Q: The target is an archaeal protein containing a transcription factor TFIIB cyclin-like domain, from a Nitrososphaeraceae archaeon.

Target sequence: MPLIDPVKCVLKLANKTGVSEKIKRAGIAYMKQVMDSNASAGRDPMGLAATVLYIACQNYGDRSRSQKYFADAAGISDVTIRNRYQELRRKILVYQHK

Starting minibinder: SRFAIVDGLYDVLHKNIKKYTKKELIAMLDALDPYYNSPDAEKAAQKEIIKYLKKVADTPEVKAAVAKAEKDPEGGFKEIVKLLN

A model of the two together, with the target as the first chain:
């Protein structure tokens, strides 16, 4: 049975990739924001998890891991993570603005 | 590359998010998409991006980089990203 909880996918991928606890917590928060904005509908949870962890790394200044690194770890294509990044980066910024 | 510039501009927006109203943030974000994805809309997008970068151009170095971007958008944007990040 695949995991259907995108937040659990973030946890699994964060542990697999060895990102810091601060980045892991940020990725979880970002995934919750994505789910609240209905941006997760019809998307692969592991692809979303790879994308939010990549964004969390950027926001905390950890540029050691590429989009390709997270795509490979999540089992998705480079095109998929690039497309999810364009969609989600904007939404996360708008959501966080008061 | 242009992806790296756009990626850096998202970082600038994140670090300076409180300096923009929500309307301004959305306008800047709306320009970043065609700057990256639409050659036909690229010049209009460049002008919009420059407009909103002026709001965070507080030093002579960043102001000079903004002026450079008016004539050489990729060179100017690359320098702005470096200075503000």
């Amino acid at each position: 049975m695949p995991l259907i909880d995108p937040v659990k996918c973030v946890l699994k991928l964060a542990n697999k990739t060895g990102v810091s606890e601060k980045i892991k917590r940020a990725g979880i928060a970002y995934m919750k924001q994505v789910m609240d904005s209905n941006a997760s509908a019809g998307r692969d949870p592991m692809g979303l998890a790879a994308t939010v962890l990549y964004i969390a790394c950027q926001n905390y200044g950890d540029r050691s891991r590429s989009q390709k690194y997270f795509a490979d770890a999540a089992g998705i294509s480079d095109v998929t993570i690039r497309n999810r990044y364009q969609e989600l980066r904007r939404k996360i910024l708008v959501y966080q603005h008061k | 590359s242009r992806f790296a510039i756009v990626d850096g501009l998202y970082d600038v927006l994140h670090k300076n998010i409180k300096k923009y109203t929500k309307k301004e943030l959305i306008a800047m974000l709306d320009a970043l998409d065609p700057y990256y994805n639409s050659p036909d809309a690229e010049k209009a997008a460049q002008k919009e991006i420059i407009k909103y970068l002026k709001k965070v151009a507080d030093t002579p170095e960043v102001k000079a980089a903004v002026a450079k971007a008016e004539k050489d958008p990729e060179g100017g944007f690359k320098e702005i990203v470096k200075l503000l990040n």

A: All structures and binding outcomes here are computed predictions, and none has been measured.

Q: With the starting binder as the template, the design to beat, what do Tyr10→Gln and Tyr36→Trp do?

A: Together they are predicted to destabilize the complex greatly. In the template, Tyr10 in the binder's first helix lies against target Tyr85, Arg89 and Leu93, while Tyr36 in the second helix meets target Gln86. Glutamine gives up a broad ring and tryptophan needs more room. Either could be responsible, and the variant cannot be placed reliably enough to show new contacts.

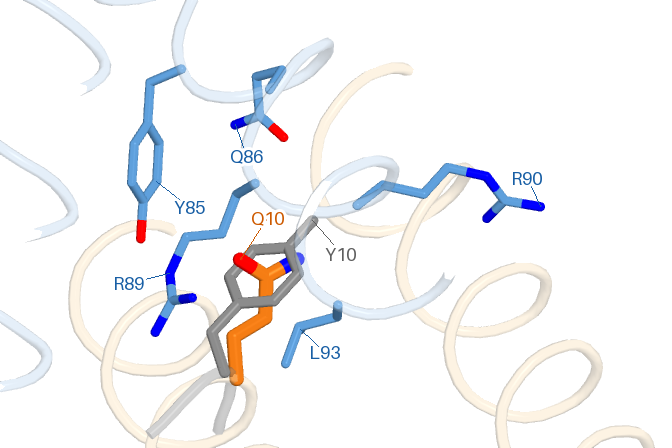
Tyr10→Gln is overlaid on the template pose near target Tyr85, Arg89 and Leu93, with the old side chain gray, the new one orange and target residues blue. The close-ups each come from a single predicted structure, whose polar contacts are dashed; the text goes by what most predictions agree on, which may be fewer bonds.

Q: What about Tyr10→Glu with Lys22→Thr?

A: The prediction is a much less stable complex, with no dependable binding arrangement. Glutamate might pair with target Arg89, but it would be a poor cover for hydrophobic Leu93. Binder Lys22 only grazes target Val94 and His97, so the lost ring is the likelier cause.

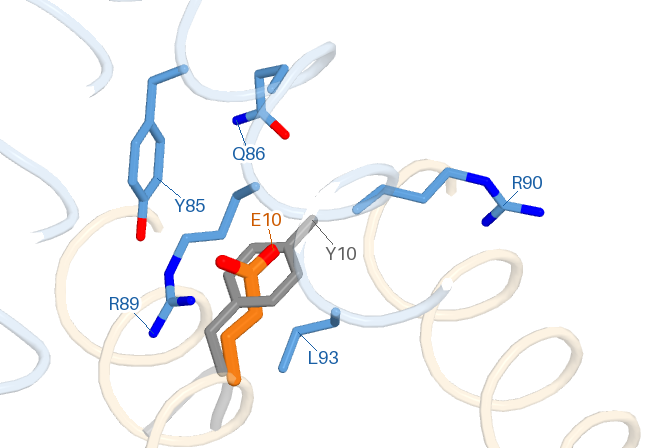
Tyr10→Glu is overlaid on the template pose near target Tyr85, Arg89 and Leu93.

Q: And Asp7→Tyr alone?

A: This substitution is predicted to destabilize the complex severely. Asp7, in the first helix, rests against target Tyr85, and the variant's position is uncertain. Tyrosine adds bulk and removes a negative charge near target Arg63 and Arg89, so crowding and poorer charge matching are both plausible.

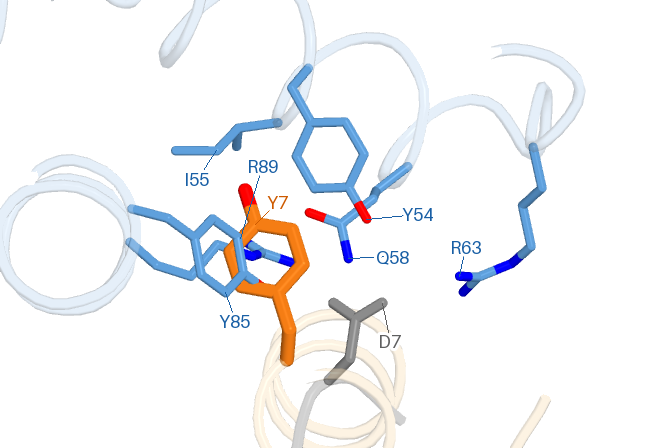
Asp7→Tyr is overlaid on the template pose near target Arg63, Tyr85 and Arg89.

Q: How do Lys22→Pro and Val56→Ile fare?

A: They are predicted to destabilize the complex, leaving its geometry in doubt. Lys22, at the start of the second helix, only brushes the target, and Val56 in the third makes no lasting contact. The contacts offer little explanation, though proline's restricted backbone could alter the binder's shape.

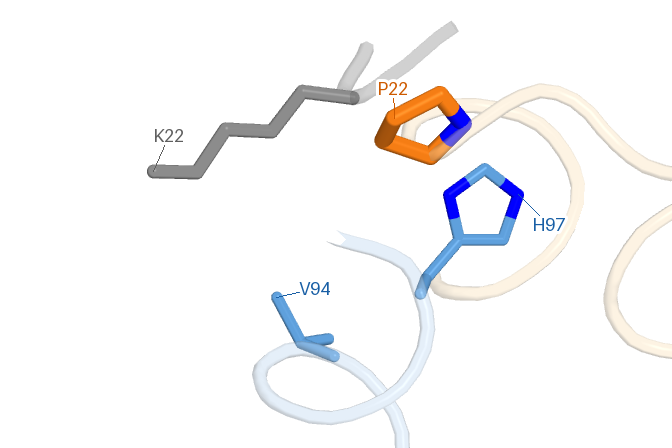
Lys22→Pro is shown beside target Val94 and His97.

Q: What happens with Asp11→Glu and Leu29→Ile?

A: Predicted stability falls, and no trustworthy pose emerges. In the template, Asp11 in the first helix forms salt bridges with target Arg63 and Arg89, and Leu29 in the second leans on target Arg90. Glutamate keeps the charge but extends its reach, while isoleucine branches closer to the backbone. Either change in shape might spoil the fit.

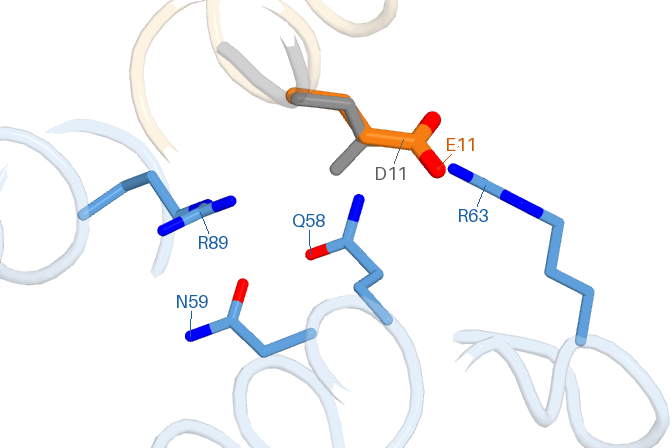
Asp11→Glu is overlaid on the template pose near target Arg63 and Arg89.

Q: What comes of Tyr10→Leu with Lys18→Ala?

A: Strong destabilization is predicted, without a reliable placement. Binder Lys18 has only a glancing contact with target Lys98, which directs suspicion to position 10. Leucine is hydrophobic, but may not span target Tyr85, Arg89 and Leu93 as the flat tyrosine ring does.

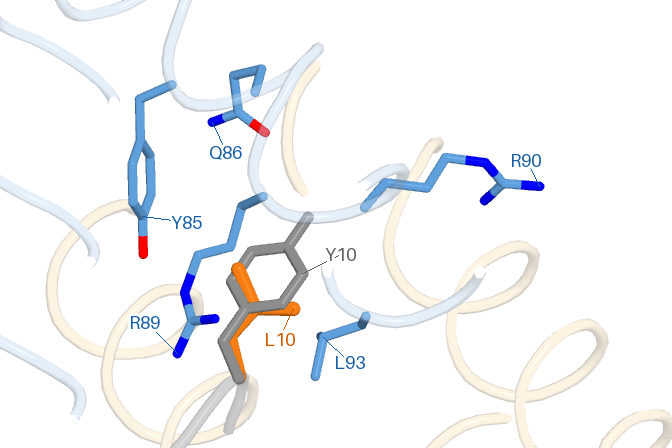
Tyr10→Leu is overlaid on the template pose near target Tyr85, Arg89 and Leu93.

Q: How about Asp11→Ile with Leu29→Ala?

A: The pair is predicted to stabilize the complex, and both substitutions enter the template. Ile11 settles against target Gln58 in place of the old salt bridges, while Ala29 still touches target Arg90. Binder Asp7 and Asp33 now pair with target Arg89, and binder Lys22 meets target Val94. Meanwhile, binder Phe3 leaves target Arg82 and binder Tyr10 leaves target Tyr85.

A salt bridge can evidently be given up, perhaps because other acidic residues take over. The smaller alanine may also let the helices settle differently, but neither substitution can be credited alone.

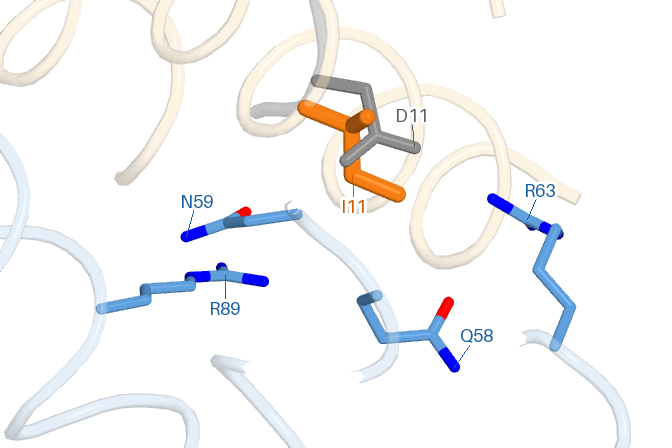
Asp11→Ile is shown among target Gln58, Asn59, Arg63 and Arg89.

Q: What does Leu25→Ile do to this template?

A: It is predicted to destabilize the complex sharply. Leu25, in the second helix, sits against target His97, whereas the isoleucine variant has no clear docking position. The two side chains are equal in size and similarly hydrophobic, so the branch point probably matters, either for the contact or for the helix.

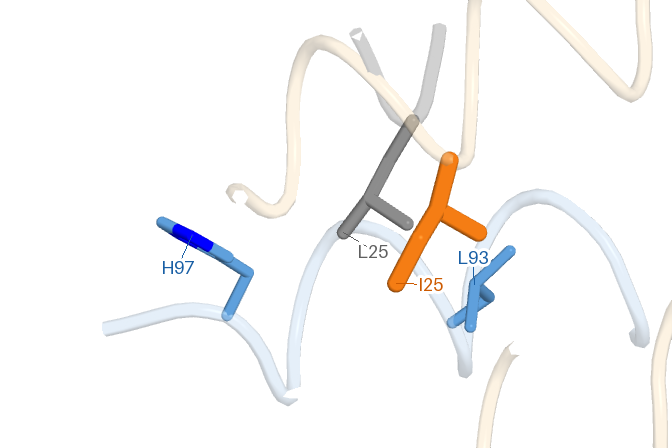
Leu25→Ile is overlaid on the template pose near target Leu93 and His97.

Q: And Tyr10→Asp with Leu13→Tyr?

A: A large loss of stability is predicted, and the new contacts are unresolved. Tyr10 now covers target Arg89, Arg90 and Leu93, and Leu13, a helical turn away, also touches Leu93. A short charged group and a bulkier ring could each disrupt the packing around that leucine.

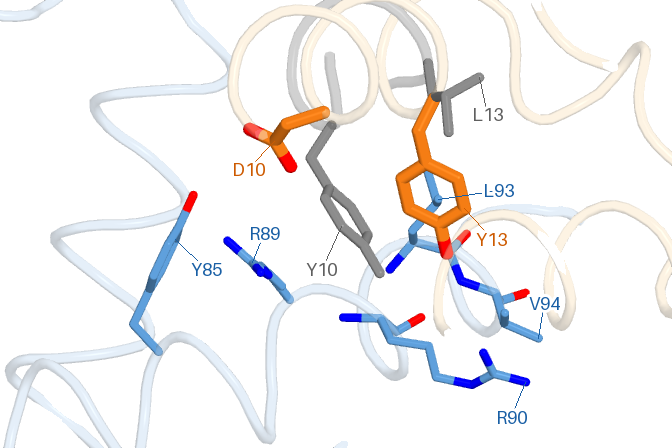
Tyr10→Asp and Leu13→Tyr are overlaid on the template pose near target Arg89, Arg90 and Leu93.

Q: What is the effect of His14→Phe?

A: On its own it is predicted to stabilize the complex, so Phe14 joins the template. His14, in the first helix, lies against target Asn59. Phenylalanine keeps that contact and also reaches target Leu93, suggesting that a larger, nonpolar ring extends the hydrophobic patch formed by binder Tyr10 and Leu13.

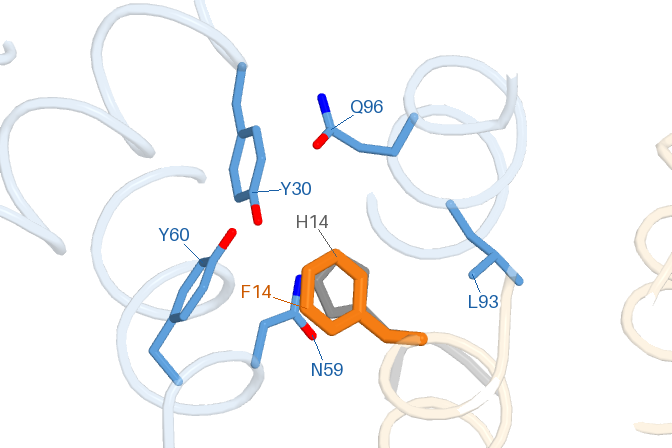
His14→Phe is shown near target Asn59, Leu93 and Gln96.

Q: What follows from Phe14→Lys and Ile17→Pro?

A: The complex is predicted to be heavily destabilized. Phe14 touches target Asn59 and Leu93, and Ile17 meets target Leu93, Gln96 and His97. The variant binds in a different pose, where neither replacement keeps a lasting contact. Lysine brings charge to a nonpolar patch, and proline may distort the end of the first helix.

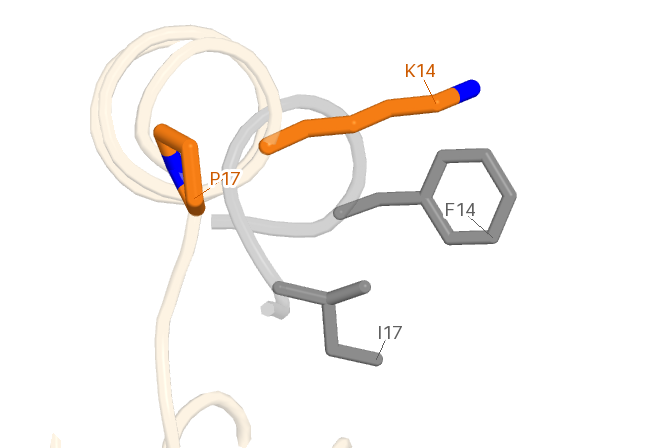
Phe14→Lys and Ile17→Pro are shown with the template binder overlaid on the variant's pose, and no target residue close enough to draw.

Q: How does the template take Asp7→Thr and Asp33→Thr?

A: The predicted complex is far less stable, with an uncertain arrangement. Asp7 touches target Tyr85 and forms a salt bridge with Arg89, while Asp33 in the second helix now only skims target Arg89 and Arg90. Threonine cannot replace either charge, which probably matters beside these arginines.

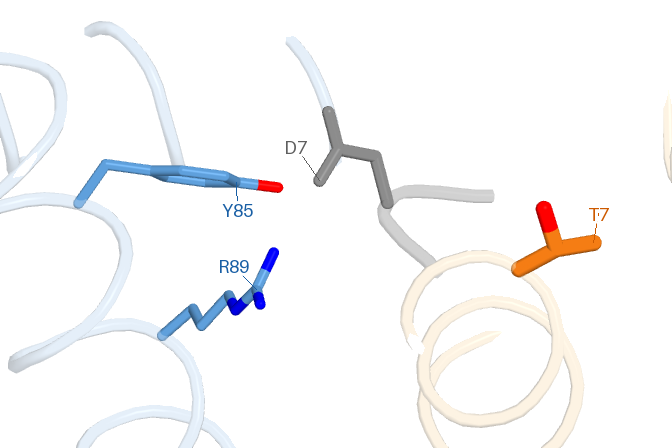
Asp7→Thr is overlaid on the template pose near target Tyr85 and Arg89.

Q: What about Leu13→Lys with Thr21→Ser?

A: These are predicted to destabilize the complex badly, and the binder finds no convincing position. Thr21, in a binder loop, hardly reaches target His97. The likelier problem is exchanging Leu13's hydrophobic contact with target Leu93 for a positive charge on an already arginine-rich face.

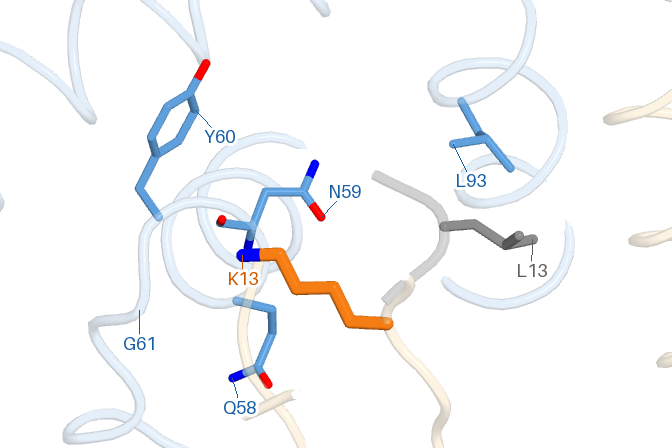
Leu13→Lys is overlaid on the template pose near target Asn59, Tyr60 and Leu93.

Q: And Leu25→Met with Asp33→Asn?

A: Predicted stability drops steeply, with no pose to rely on. Leu25 fits against target Leu93 and His97 in this template, and flexible methionine may hold that shape less well. Asparagine also removes a negative charge near target Arg89 and Arg90, so the blame could be shared.

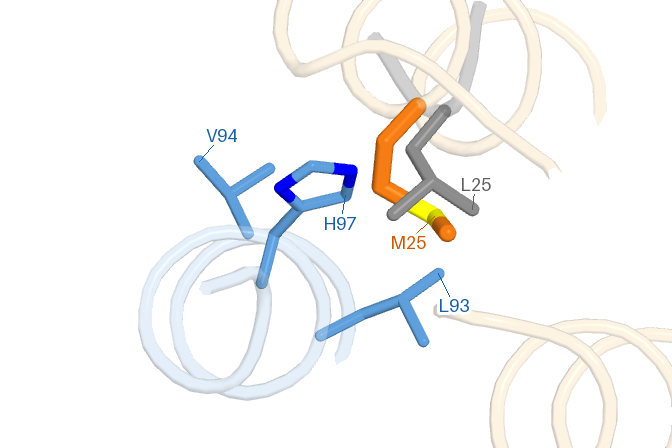
Leu25→Met is shown near target Leu93, Val94 and His97.

Q: What do Ile17→Pro and Asn85→Ala do?

A: They are predicted to destabilize the complex greatly. The pose changes, and Pro17 retains none of isoleucine's contacts with target Leu93, Gln96 and His97. The binder's terminal Asn85 also loses its faint contact with target Arg63. Both variants containing Pro17 shift pose, which points toward proline, a residue lacking the backbone hydrogen that helices use.

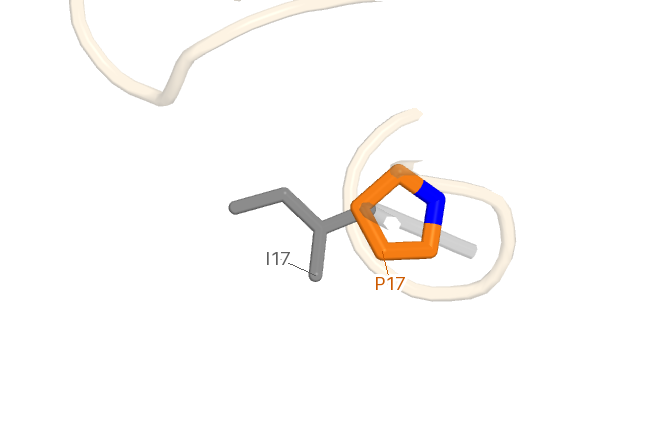
Ile17→Pro is shown with the template binder overlaid on the variant's pose, and no target residue close enough to draw.

Q: How do Tyr20→Phe and Val81→Ile turn out?

A: The prediction is a more stable complex, and the template takes both. Position 20, in the loop after the first helix, hydrogen-bonds to target His97 through the backbone, and the bond survives removal of the hydroxyl. Position 81, in the fifth helix, has no lasting target contact before or after. The contacts do not explain the gain, though better packing within the binder is possible.

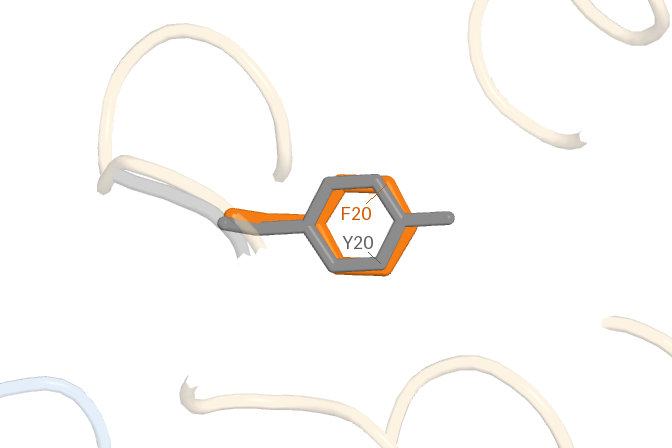
Tyr20→Phe is shown with no target residue close enough to draw.

Q: What about Tyr35→Trp with Thr59→Ser?

A: This pair is predicted to stabilize the complex and is carried forward. Neither position 35, in the second helix, nor position 59, in a loop, holds on to the target before or after, so the effect is presumably indirect.

Elsewhere, binder Asp7 gains a hydrogen bond to target Tyr85, and binder Asn37 gains one to target Gln86. Binder Lys15 no longer sits close to the like charge of target Arg63. These changes may outweigh the loss of a salt bridge that Asp7 had acquired with target Arg82, and of Leu25's contact with target Leu93.

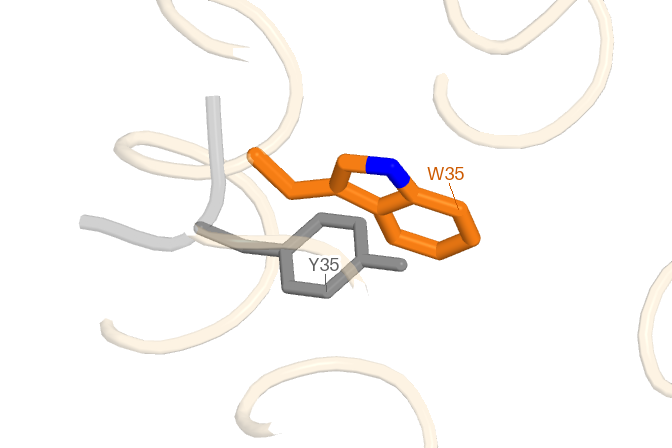
Tyr35→Trp is shown with no target residue close enough to draw.

Q: What happens with Asp7→Gln and Phe14→Ser?

A: Severe destabilization is predicted, and the variant cannot be docked with any certainty. Glutamine can hydrogen-bond but lacks the charge that pairs Asp7 with target Arg89. Serine is too small to cover target Asn59, Ile92, Leu93 and Gln96 as Phe14 now does. Either loss could be costly.

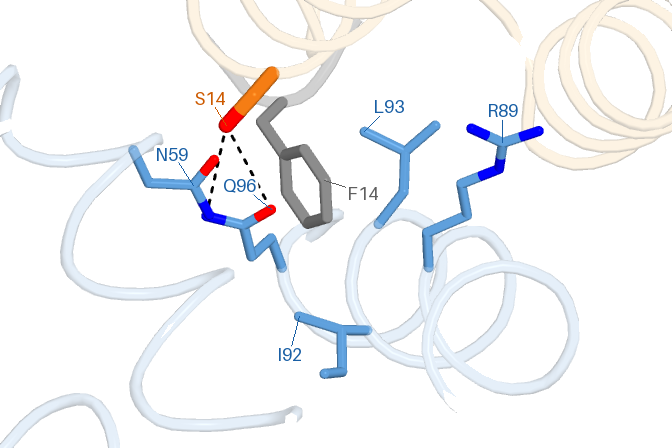
Phe14→Ser is shown near target Asn59, Ile92, Leu93 and Gln96.

Q: And Phe14→Leu with Ala29→Val?

A: The complex is predicted to be much less stable. Leu14 keeps target Asn59, Leu93 and Gln96 but loses Ile92, while Val29 touches target Arg90 just as alanine does. Those modest changes do not fully explain so large a drop. Leucine may fill the site less well, or valine's branching may strain the second helix.

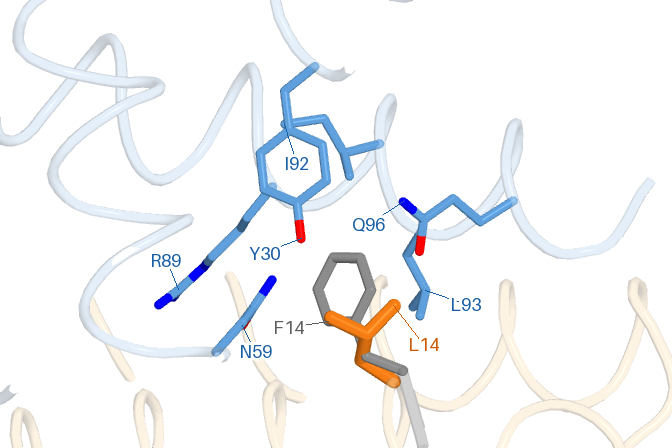
Phe14→Leu is shown near target Asn59, Ile92, Leu93 and Gln96.

Q: Which design comes out best overall?

A: It is the template carrying Asp11→Ile, His14→Phe, Tyr20→Phe, Leu29→Ala, Tyr35→Trp, Thr59→Ser and Val81→Ile. Its complex is predicted to be far more stable than the starting one, and its interface is modelled with confidence.

Final minibinder: SRFAIVDGLYIVLFKNIKKFTKKELIAMADALDPWYNSPDAEKAAQKEIIKYLKKVADSPEVKAAVAKAEKDPEGGFKEIIKLLN

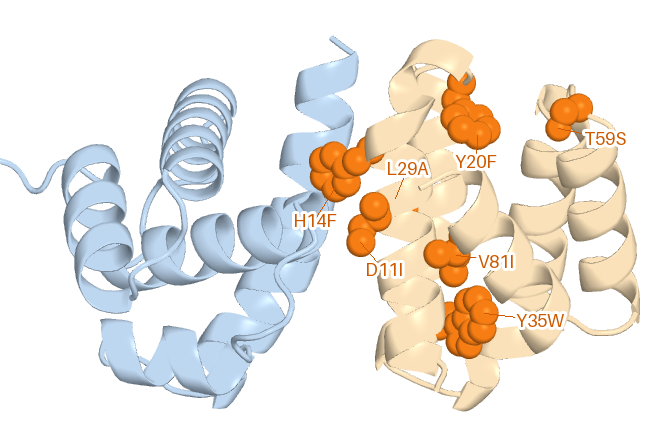
The final complex is shown with the target pale blue, the binder pale orange and side chains that differ from the start as orange spheres.

Q: What does this target want from a binder?

A: The predictions favor hydrophobic cover around target Leu93, supplied by binder Tyr10, Leu13, Phe14 and Ile17. An aromatic ring suits position 10, and phenylalanine is an isolated gain over histidine at 14. Near target His97, they favor leucine over isoleucine at binder position 25, alongside Lys22 and a backbone hydrogen bond from position 20.

Around that patch, they favor acidic partners for the target's arginines: binder Asp7 for Arg89, and Asp30 and Asp33 for Arg90. Binder Tyr36 and Asn37 engage target Gln86. Nonpolar Ile11 against target Gln58 and small Ala29 against Arg90 are favored as a pair.

The predictions argue against charged or small residues in the hydrophobic patch, proline at 17, replacing Asp7, and valine or isoleucine at 29. Most of these warnings come from paired substitutions, so they are less certain than those against Asp7→Tyr and Leu25→Ile.